Antibody variants against a glutaredoxin-dependent peroxiredoxin

The target was a glutaredoxin-dependent peroxiredoxin from the BOP clade: MERKSSSSGCQGAYTGVCSQSHVPSYKNNIDKLKAKGIDSVICVAVNDPYVLNGWAEKLQAKDAIEFYGDLDGSFHKSLDLEIDLSAALLGRRSHRWSAFVDDGKIKAFNVEKAPSDFKVSGAEVILDQI

The starting antibody Fv, numbered sequentially along each chain, was: VH: QVQLQESGPGLVKPSETLSLTCTVSGFSIYYFSIHWVRQAPGKGLEWLGVISIFGKTHYNTPFTSRLTISVDTSKNQFSLKLSSVTAADTAVYYCARADLVLIDHWGQGTLVTVSS VL: EIVLTQSPDFQSVTPKEKVTITCRASQSISSRLHWYQQKPDQSPKLLIKHATESMSGIPSRFSGSGSGTDFTLTINSLEAEDAATYYCQQQKQLPLTFGQGTKLEIK

Predicted starting complex, target first:
């Protein structure tokens, strides 16, 4: 069975663009994503699972989006997506990114150039790539 | 729209504590940090410190013994206290919002004069 | 601590001329440099973020360039309203630091 996902990552739980733009773009477009055959909408962040659960509840996103922790940052480092946000009191985190994955293969991959950018990684861009 | 407004007494006597409030609106304080920056008359900008939404602070080294930055989330208010002030602390004090590593909005500033 | 050194400290300029302001960092800050404009008796205003990206509503005559240690703010055709003090600021590490400022005045 082919499995299709809309996967994304952001700087972390409770940060501005992640909370007010990134996650809401996917939450608000969940029906459109499902209609195009997406089985899972996934958000990965460099956080522990307890923080992500609390954040998902605060955004009322638990029913729409699966949140996964890149606990030690190794997933994002392996993709060359690591960024140092120690000046924001966050330590090492990730760039914001999105991907369309079909049966384990990346079919589209978008990366924001700078922290706080929200230009290419939103759900509406991914919807045009499915 | 994002707004930040500093308030507090404009005159403070030497050796006393300077106390300022920054009231914010137009954004969720849970998702942004607040920075304090000052500018002595005719001088450049000097970063004082930052507070995150969870109350974690980092103060510029010269101020670590005198500066306290805090937040009251129920009032959308941030506070700055600078103890043991001298004339060298006379400045316009700004609060500013940061999205991650980017300070993107500034308050109007409030002048505090330290004088007997 | 990262020191930012701006040049020049002050410049008196004629309208429509090109103005270049430089900012040199004491160590690499990649693209974590921002430019602010401060007009008299006003708070600073963010012009350019991340070295090169103009904020929404900023006139196209303003541009930023550079990476690493050497950065430039360019005003391609100066207008009278551009008389202000310009600051660079790094957000690579704490403490945050500003350049000493560049004051532009109109002749």
């Amino acid at each position: 069975m082919e499995r299709k996902s809309s996967s994304s990552g952001c700087q972390g739980a409770y940060t501005g663009v992640c909370s007010q733009s990134h996650v809401p773009s996917y939450k608000n477009n969940i029906d459109k994503l499902k209609a195009k055959g997406i089985d899972s909408v996934i958000c990965v962040a460099v956080n522990d699972p307890y923080v992500l659960n609390g954040w998902a509840e605060k955004l009322q996103a638990k029913d729409a989006i699966e949140f996964y922790g890149d606990l030690d940052g190794s997933f994002h480092k392996s993709l060359d997506l690591e960024i140092d946000l120690s000046a924001a009191l966050l330590g090492r985190r990730s760039h914001r990114w999105s991907a369309f994955v079909d049966d384990g293969k990346i079919k589209a991959f978008n990366v924001e150039k700078a922290p706080s950018d929200f230009k290419v990684s939103g759900a509406e861009v991914i919807l045009d790539q499915i | 729209q994002v707004q930040l407004q500093e308030s507090g007494p404009g005159l403070v006597k030497p050796s006393e504590t300077l106390s300022l409030t920054c009231t914010v609106s137009g954004f969720s304080i849970y998702y942004f940090s607040i920075h304090w920056v000052r500018q002595a008359p005719g001088k450049g900008l000097e970063w004082l410190g930052v507070i995150s939404i969870f109350g974690k602070t980092h103060y510029n080294t010269p101020f670590t013994s005198r500066l306290t930055i805090s937040v009251d989330t129920s009032k959308n208010q941030f506070s700055l206290k600078l103890s043991s002030v001298t004339a060298a602390d006379t400045a316009v004090y700004y609060c500013a919002r940061a999205d991650l590593v980017l300070i993107d909005h500034w308050g109007q500033g409030t002048l505090v004069t330290v004088s007997s | 601590e990262i020191v930012l050194t701006q040049s020049p400290d002050f410049q008196s300029v004629t309208p429509k001329e090109k103005v270049t302001i430089t900012c040199r960092a004491s160590q690499s800050i990649s693209s974590r440099l921002h430019w602010y404009q401060q007009k008299p008796d006003q708070s600073p205003k963010l012009l350019i973020k991340h070295a090169t990206e103009s904020m929404s509503g900023i006139p196209s005559r303003f541009s930023g360039s550079g990476s690493g240690t050497d950065f430039t703010l360019t005003i391609n055709s100066l207008e009278a309203e551009d008389a202000a003090t310009y600051y660079c600021q790094q957000q690579k590490q704490l403490p945050l630091t500003f350049g000493q400022g560049t004051k532009l005045e109109i002749k």

All structures and binding outcomes described here came from computation, and none was measured.

1. The first variant carried heavy-chain L100W, in CDR-H3, where the leucine sat among the target's Gln11, Thr15, Leu85 and Pro115. It was predicted to bind far worse than the starting design. No reliable placement on the target emerged, perhaps because a space that suited leucine could not hold tryptophan's broad, rigid rings. Leucine stayed.

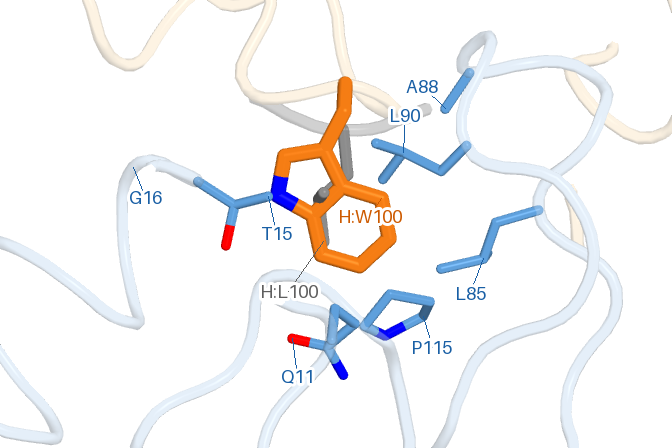
Heavy-chain L100W, with the old side chain in gray, the new one in orange, and target residues including Gln11, Thr15, Leu85 and Pro115 in blue. In every panel, a dashed line is a polar contact in that particular model; a bond that most other predictions lack is treated as absent in the text.

2. Heavy-chain S52N changed a CDR-H2 serine that only grazed target Leu89. The predicted effect was positive, and this became the best design so far. Asparagine lay against Leu89 and hydrogen-bonded to the target backbone at Ala88 and Leu89, probably because its amide reached farther than serine's hydroxyl. Nearby, heavy-chain Ile53, Phe54 and His58 gained contact with target Thr15, Leu90 and Leu89, respectively.

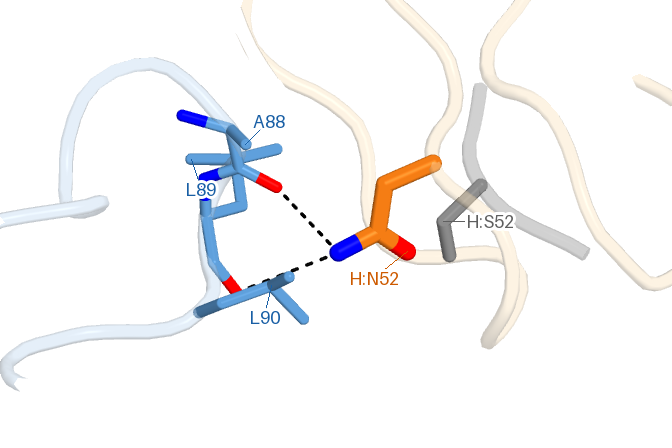
Heavy-chain S52N beside target Ala88, Leu89 and Leu90.

3. In CDR-L2, light-chain H50M replaced a histidine resting against target Ala114. Predicted binding was about level with the best design so far, and the mutation was not kept. Methionine met the same alanine, suggesting that this contact did not require a ring.

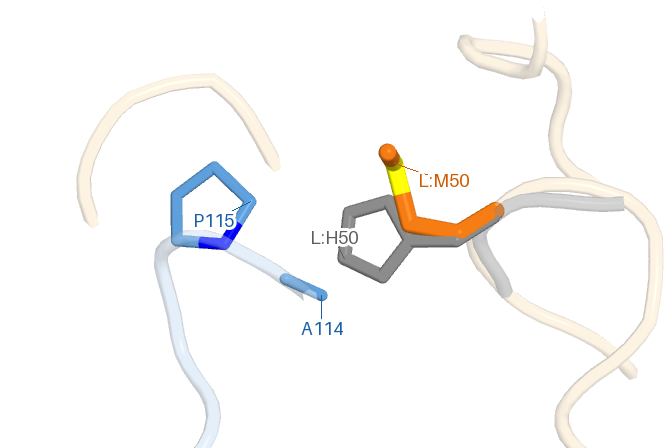
Light-chain H50M with target Ala114 and Pro115.

4. Heavy-chain T57Y altered a CDR-H2 threonine at the fringe of target Leu89. The predicted effect was neutral, so threonine remained. Tyrosine also made only glancing contact. Heavy-chain Asn52 lost its hydrogen bonds and packing, while heavy-chain Tyr31 and Val101 picked up target Thr15 and Pro115, respectively, which may have compensated.

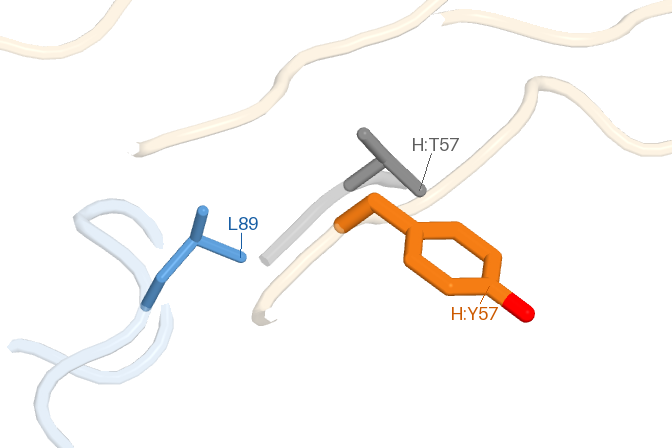
Heavy-chain T57Y near target Leu89.

5. Light-chain H50Y returned to the histidine beside target Ala114. This variant was predicted to bind about as well as the best design so far and was set aside. Tyrosine touched both Ala114 and Pro115 of the target, but the added contact apparently offered little.

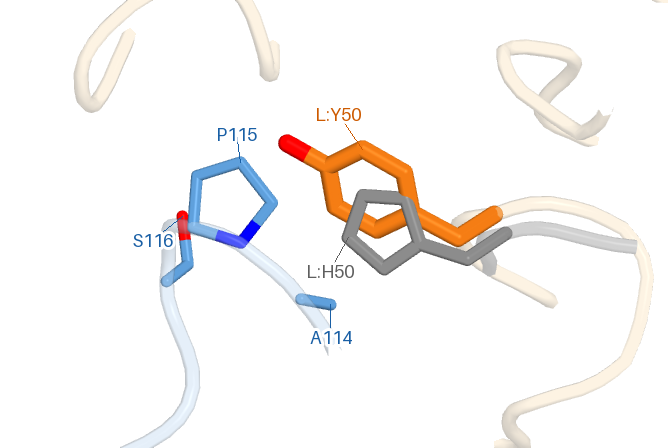
Light-chain H50Y with target Ala114, Pro115 and Ser116.

6. Heavy-chain S28D, in CDR-H1, replaced a serine that brushed target Gln20. The variant was predicted to bind better, and the mutation was carried forward with S52N. Aspartate formed a salt bridge with Lys58 on a target helix. The likely benefit was that a nearly idle position now supplied a complementary charge.

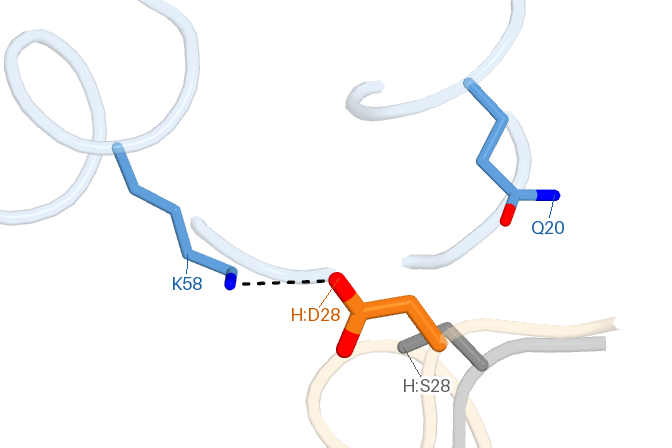
Heavy-chain S28D with target Gln20 and Lys58.

7. Light-chain R32D reversed the charge of a CDR-L1 arginine that, in the best design so far, lightly touched target Ile83 and Pro115. Predicted binding hardly moved, and arginine was retained. Aspartate found no lasting partner on the target, which suggested that the arginine had contributed little.

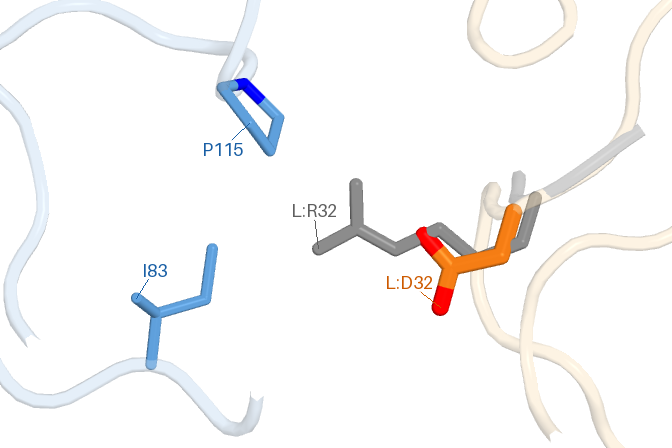
Light-chain R32D with target Ile83 and Pro115.

8. Next came heavy-chain K56F, at a CDR-H2 lysine lying against target Leu89. Its predicted effect was negative, and it was dropped. Phenylalanine scarcely reached Leu89, so lysine's flexible chain may have fitted better than a rigid ring. Contacts also shifted in CDR-H1, where heavy-chain Asp28 lost its salt bridge and Phe32 lost its packing, despite gains at heavy-chain Tyr30 and Tyr31.

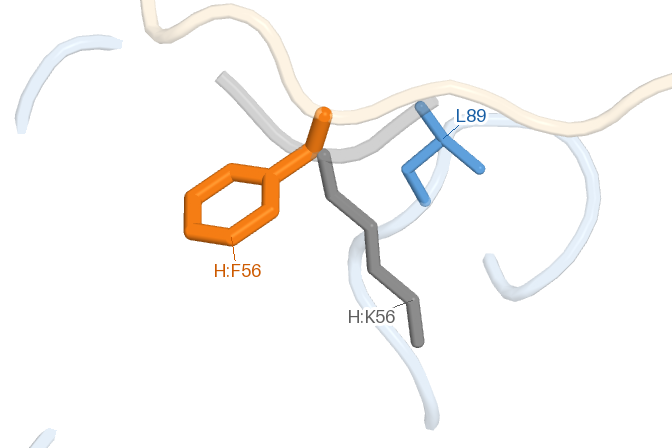
Heavy-chain K56F near target Leu89.

9. Heavy-chain Y30I exchanged a CDR-H1 tyrosine that leaned on target Lys58. The prediction was essentially unchanged, and tyrosine stayed. Isoleucine contacted target Tyr14 as well as Lys58, while heavy-chain Tyr31 lost touch with that lysine. An aliphatic side chain thus seemed an adequate substitute for the ring.

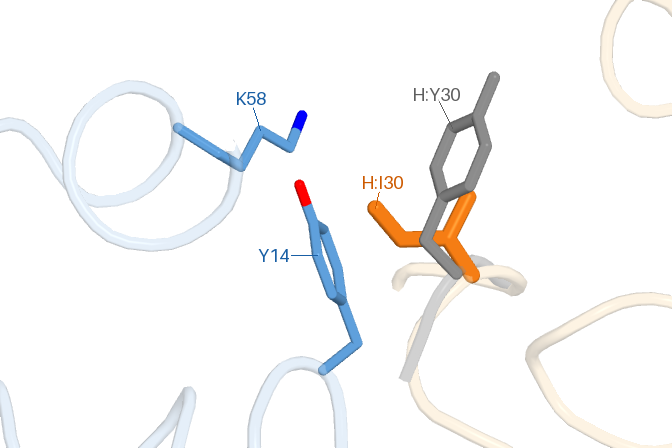
Heavy-chain Y30I with target Tyr14 and Lys58.

10. In CDR-H3, heavy-chain V101T changed a valine nestled against target Ala87 and Ala88. The predicted effect was neutral, and the mutation went no further. Threonine preserved the same contacts, probably because it closely matches valine in size and branching, even with a hydroxyl in place of a methyl group.

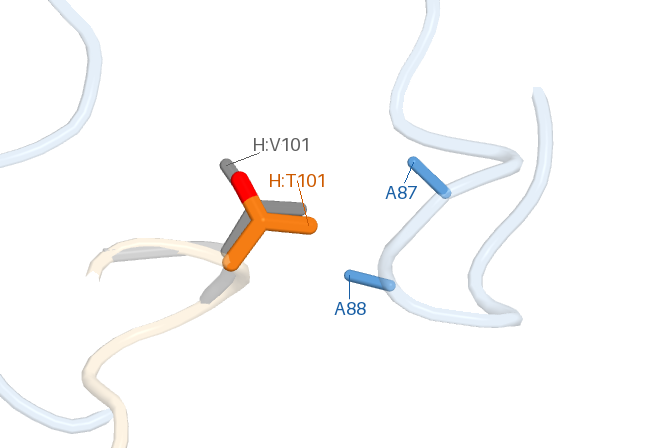
Heavy-chain V101T beside target Ala87 and Ala88.

11. Light-chain R32G removed the arginine side chain that skimmed target Ile83 and Pro115. Binding was predicted to be much the same, so the best design so far stood. Glycine made no persistent contact, and heavy-chain Asp99 lost the hydrogen bond from its backbone to target Ser116. Together with R32D, this implied that the arginine was dispensable.

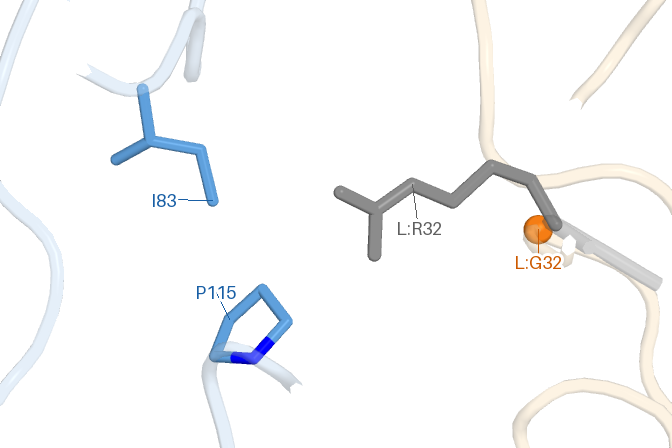
Light-chain R32G with target Ile83 and Pro115.

12. Heavy-chain F32L replaced a CDR-H1 phenylalanine that covered Gly16 and Gln20 on a target helix. This variant was predicted to bind worse and was discarded. Leucine only grazed Gly16, and heavy-chain Asp28 and Asn52 lost their salt bridge and hydrogen bonds, respectively. Glycine leaves a helix's backbone exposed, and a flat ring probably covered that surface better than a smaller, branched side chain.

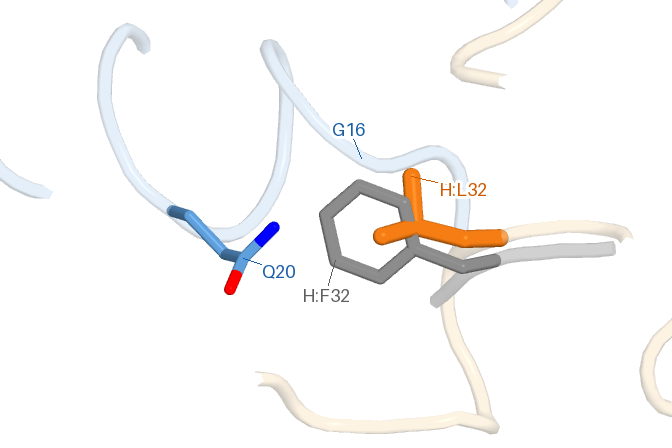
Heavy-chain F32L with target Gly16 and Gln20.

13. Heavy-chain N52D altered the asparagine that hydrogen-bonded to the target backbone at Ala88 and Leu89. Here the predicted effect was negative, so asparagine was kept. Aspartate still touched Leu89, but the hydrogen bonds vanished, and heavy-chain Ile53 and Phe54 lost contact with target Tyr14. A charged aspartate cannot donate a hydrogen bond to a backbone carbonyl, which pointed to asparagine's donor group as the useful feature.

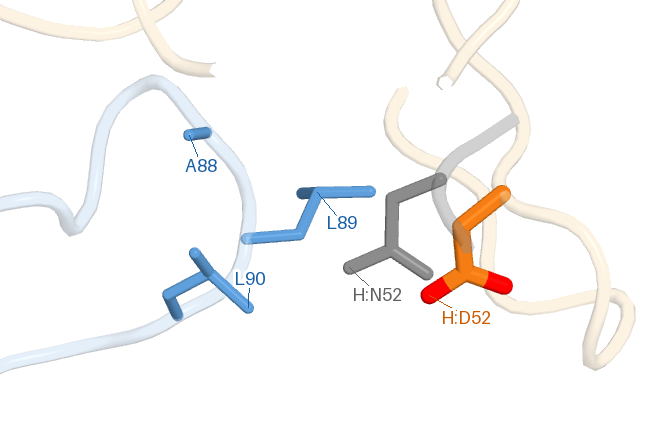
Heavy-chain N52D beside target Ala88, Leu89 and Leu90.

14. Light-chain L94E, in CDR-L3, changed a leucine in contact with target Ala87 and Leu89. The predicted effect was strongly negative, and leucine remained. The complex could not be modelled with confidence, leaving no new contacts to interpret. A plausible cause was the cost of pressing a charged group against nonpolar side chains.

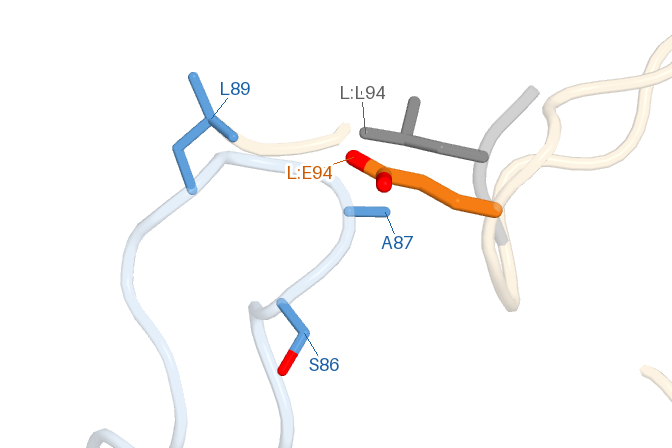
Light-chain L94E with target Ser86, Ala87 and Leu89.

15. Heavy-chain V101Y revisited the valine against target Ala87 and Ala88. The variant was predicted to bind far worse and was not retained. Tyrosine still met both alanines, but heavy-chain Asn52 lost its hydrogen bonds and packing on the same stretch of target. Since threonine had been tolerated, bulk was the likely problem, although the lost contacts alone could not explain the drop: T57Y had lost them too.

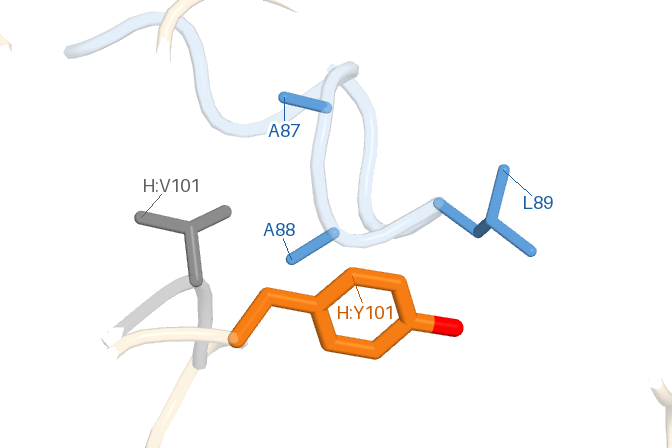
Heavy-chain V101Y with target Ala87, Ala88 and Leu89.

16. Heavy-chain D99Q replaced a CDR-H3 aspartate that hydrogen-bonded to target Ser116 through both backbone and side chain. Predicted binding was much worse, and aspartate stayed. Glutamine rested against target Val17 and made no bonds to Ser116. Heavy-chain Asp28 also lost its salt bridge, and heavy-chain Tyr31 its backbone hydrogen bond with target Gly16. The short carboxylate may therefore have helped to seat the neighboring loop as well as its own.

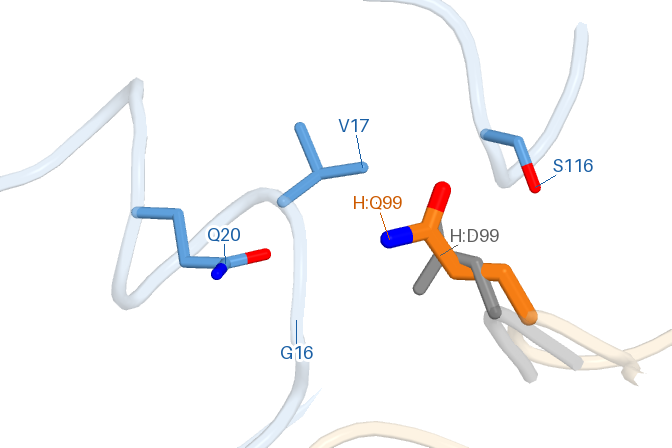
Heavy-chain D99Q with target Gly16, Val17, Gln20 and Ser116.

17. Heavy-chain I53T changed a CDR-H2 isoleucine lying among target Tyr14, Thr15 and Leu90. The predicted effect was positive, and the mutation was kept. Threonine stayed against Tyr14 and hydrogen-bonded to its backbone, suggesting that a small polar group suited this loop better than a purely nonpolar one. Heavy-chain Phe54 also reached target Val51. Heavy-chain Asp99 gained contact with target Gly16 and a hydrogen bond to the Val17 backbone, while its own backbone let go of Ser116.

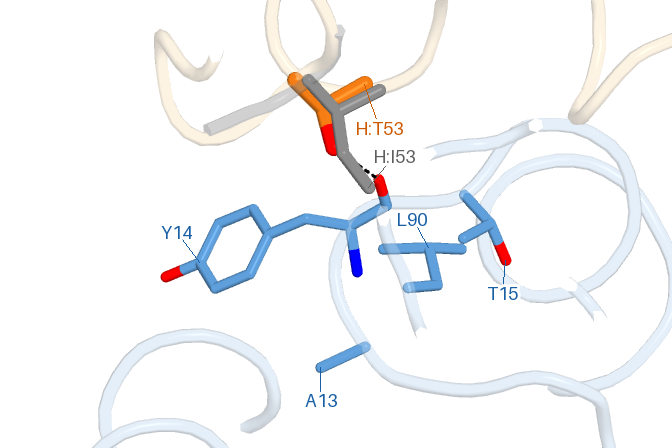
Heavy-chain I53T with target Ala13, Tyr14, Thr15 and Leu90.

The best design overall carried heavy-chain S28D+S52N+I53T and was predicted to bind far better than the start: VH: QVQLQESGPGLVKPSETLSLTCTVSGFDIYYFSIHWVRQAPGKGLEWLGVINTFGKTHYNTPFTSRLTISVDTSKNQFSLKLSSVTAADTAVYYCARADLVLIDHWGQGTLVTVSS VL: EIVLTQSPDFQSVTPKEKVTITCRASQSISSRLHWYQQKPDQSPKLLIKHATESMSGIPSRFSGSGSGTDFTLTINSLEAEDAATYYCQQQKQLPLTFGQGTKLEIK

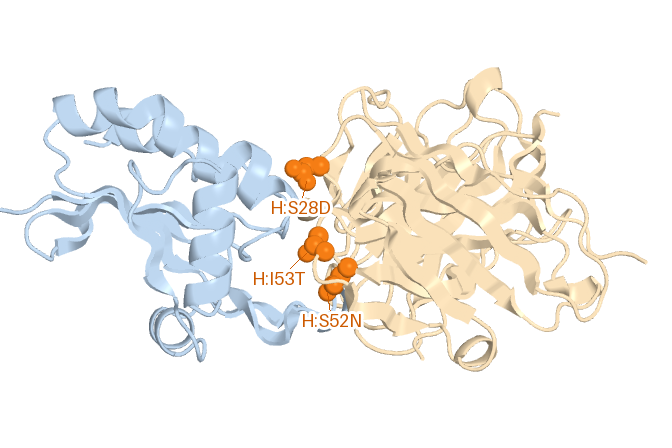
The whole final complex, with the target in pale blue, the antibody in pale orange and the side chains that differ from the start as orange spheres.

Against this target, the predictions favored nonpolar side chains of closely matched size. Heavy-chain Leu100 sat among target Gln11, Thr15, Leu85 and Pro115, and light-chain Leu94 lay against target Ala87 and Leu89. Heavy-chain position 101 suited a compact valine, or the similarly shaped threonine, beside target Ala87 and Ala88. Phenylalanine was preferred at heavy-chain 32, over target Gly16 and Gln20, and flexible lysine at heavy-chain 56, along target Leu89.

They also favored short polar side chains with definite partners. On the heavy chain, these were Asp28 for target Lys58, Asn52 for the target backbone at Ala88 and Leu89, Thr53 for the backbone of target Tyr14, and Asp99 for target Ser116 and the backbone at Gly16 and Val17. Heavy-chain positions 30 and 57 and light-chain positions 32 and 50 tolerated the mutations tried without predicted gain.

Above all, the predictions argued against large aromatic residues at heavy-chain 100 or 101, a negative charge at light-chain 94, and glutamine at heavy-chain 99. Less severely, they disfavored trading the ring at heavy-chain 32 for leucine, removing the hydrogen-bond donor at heavy-chain 52, and putting phenylalanine at heavy-chain 56.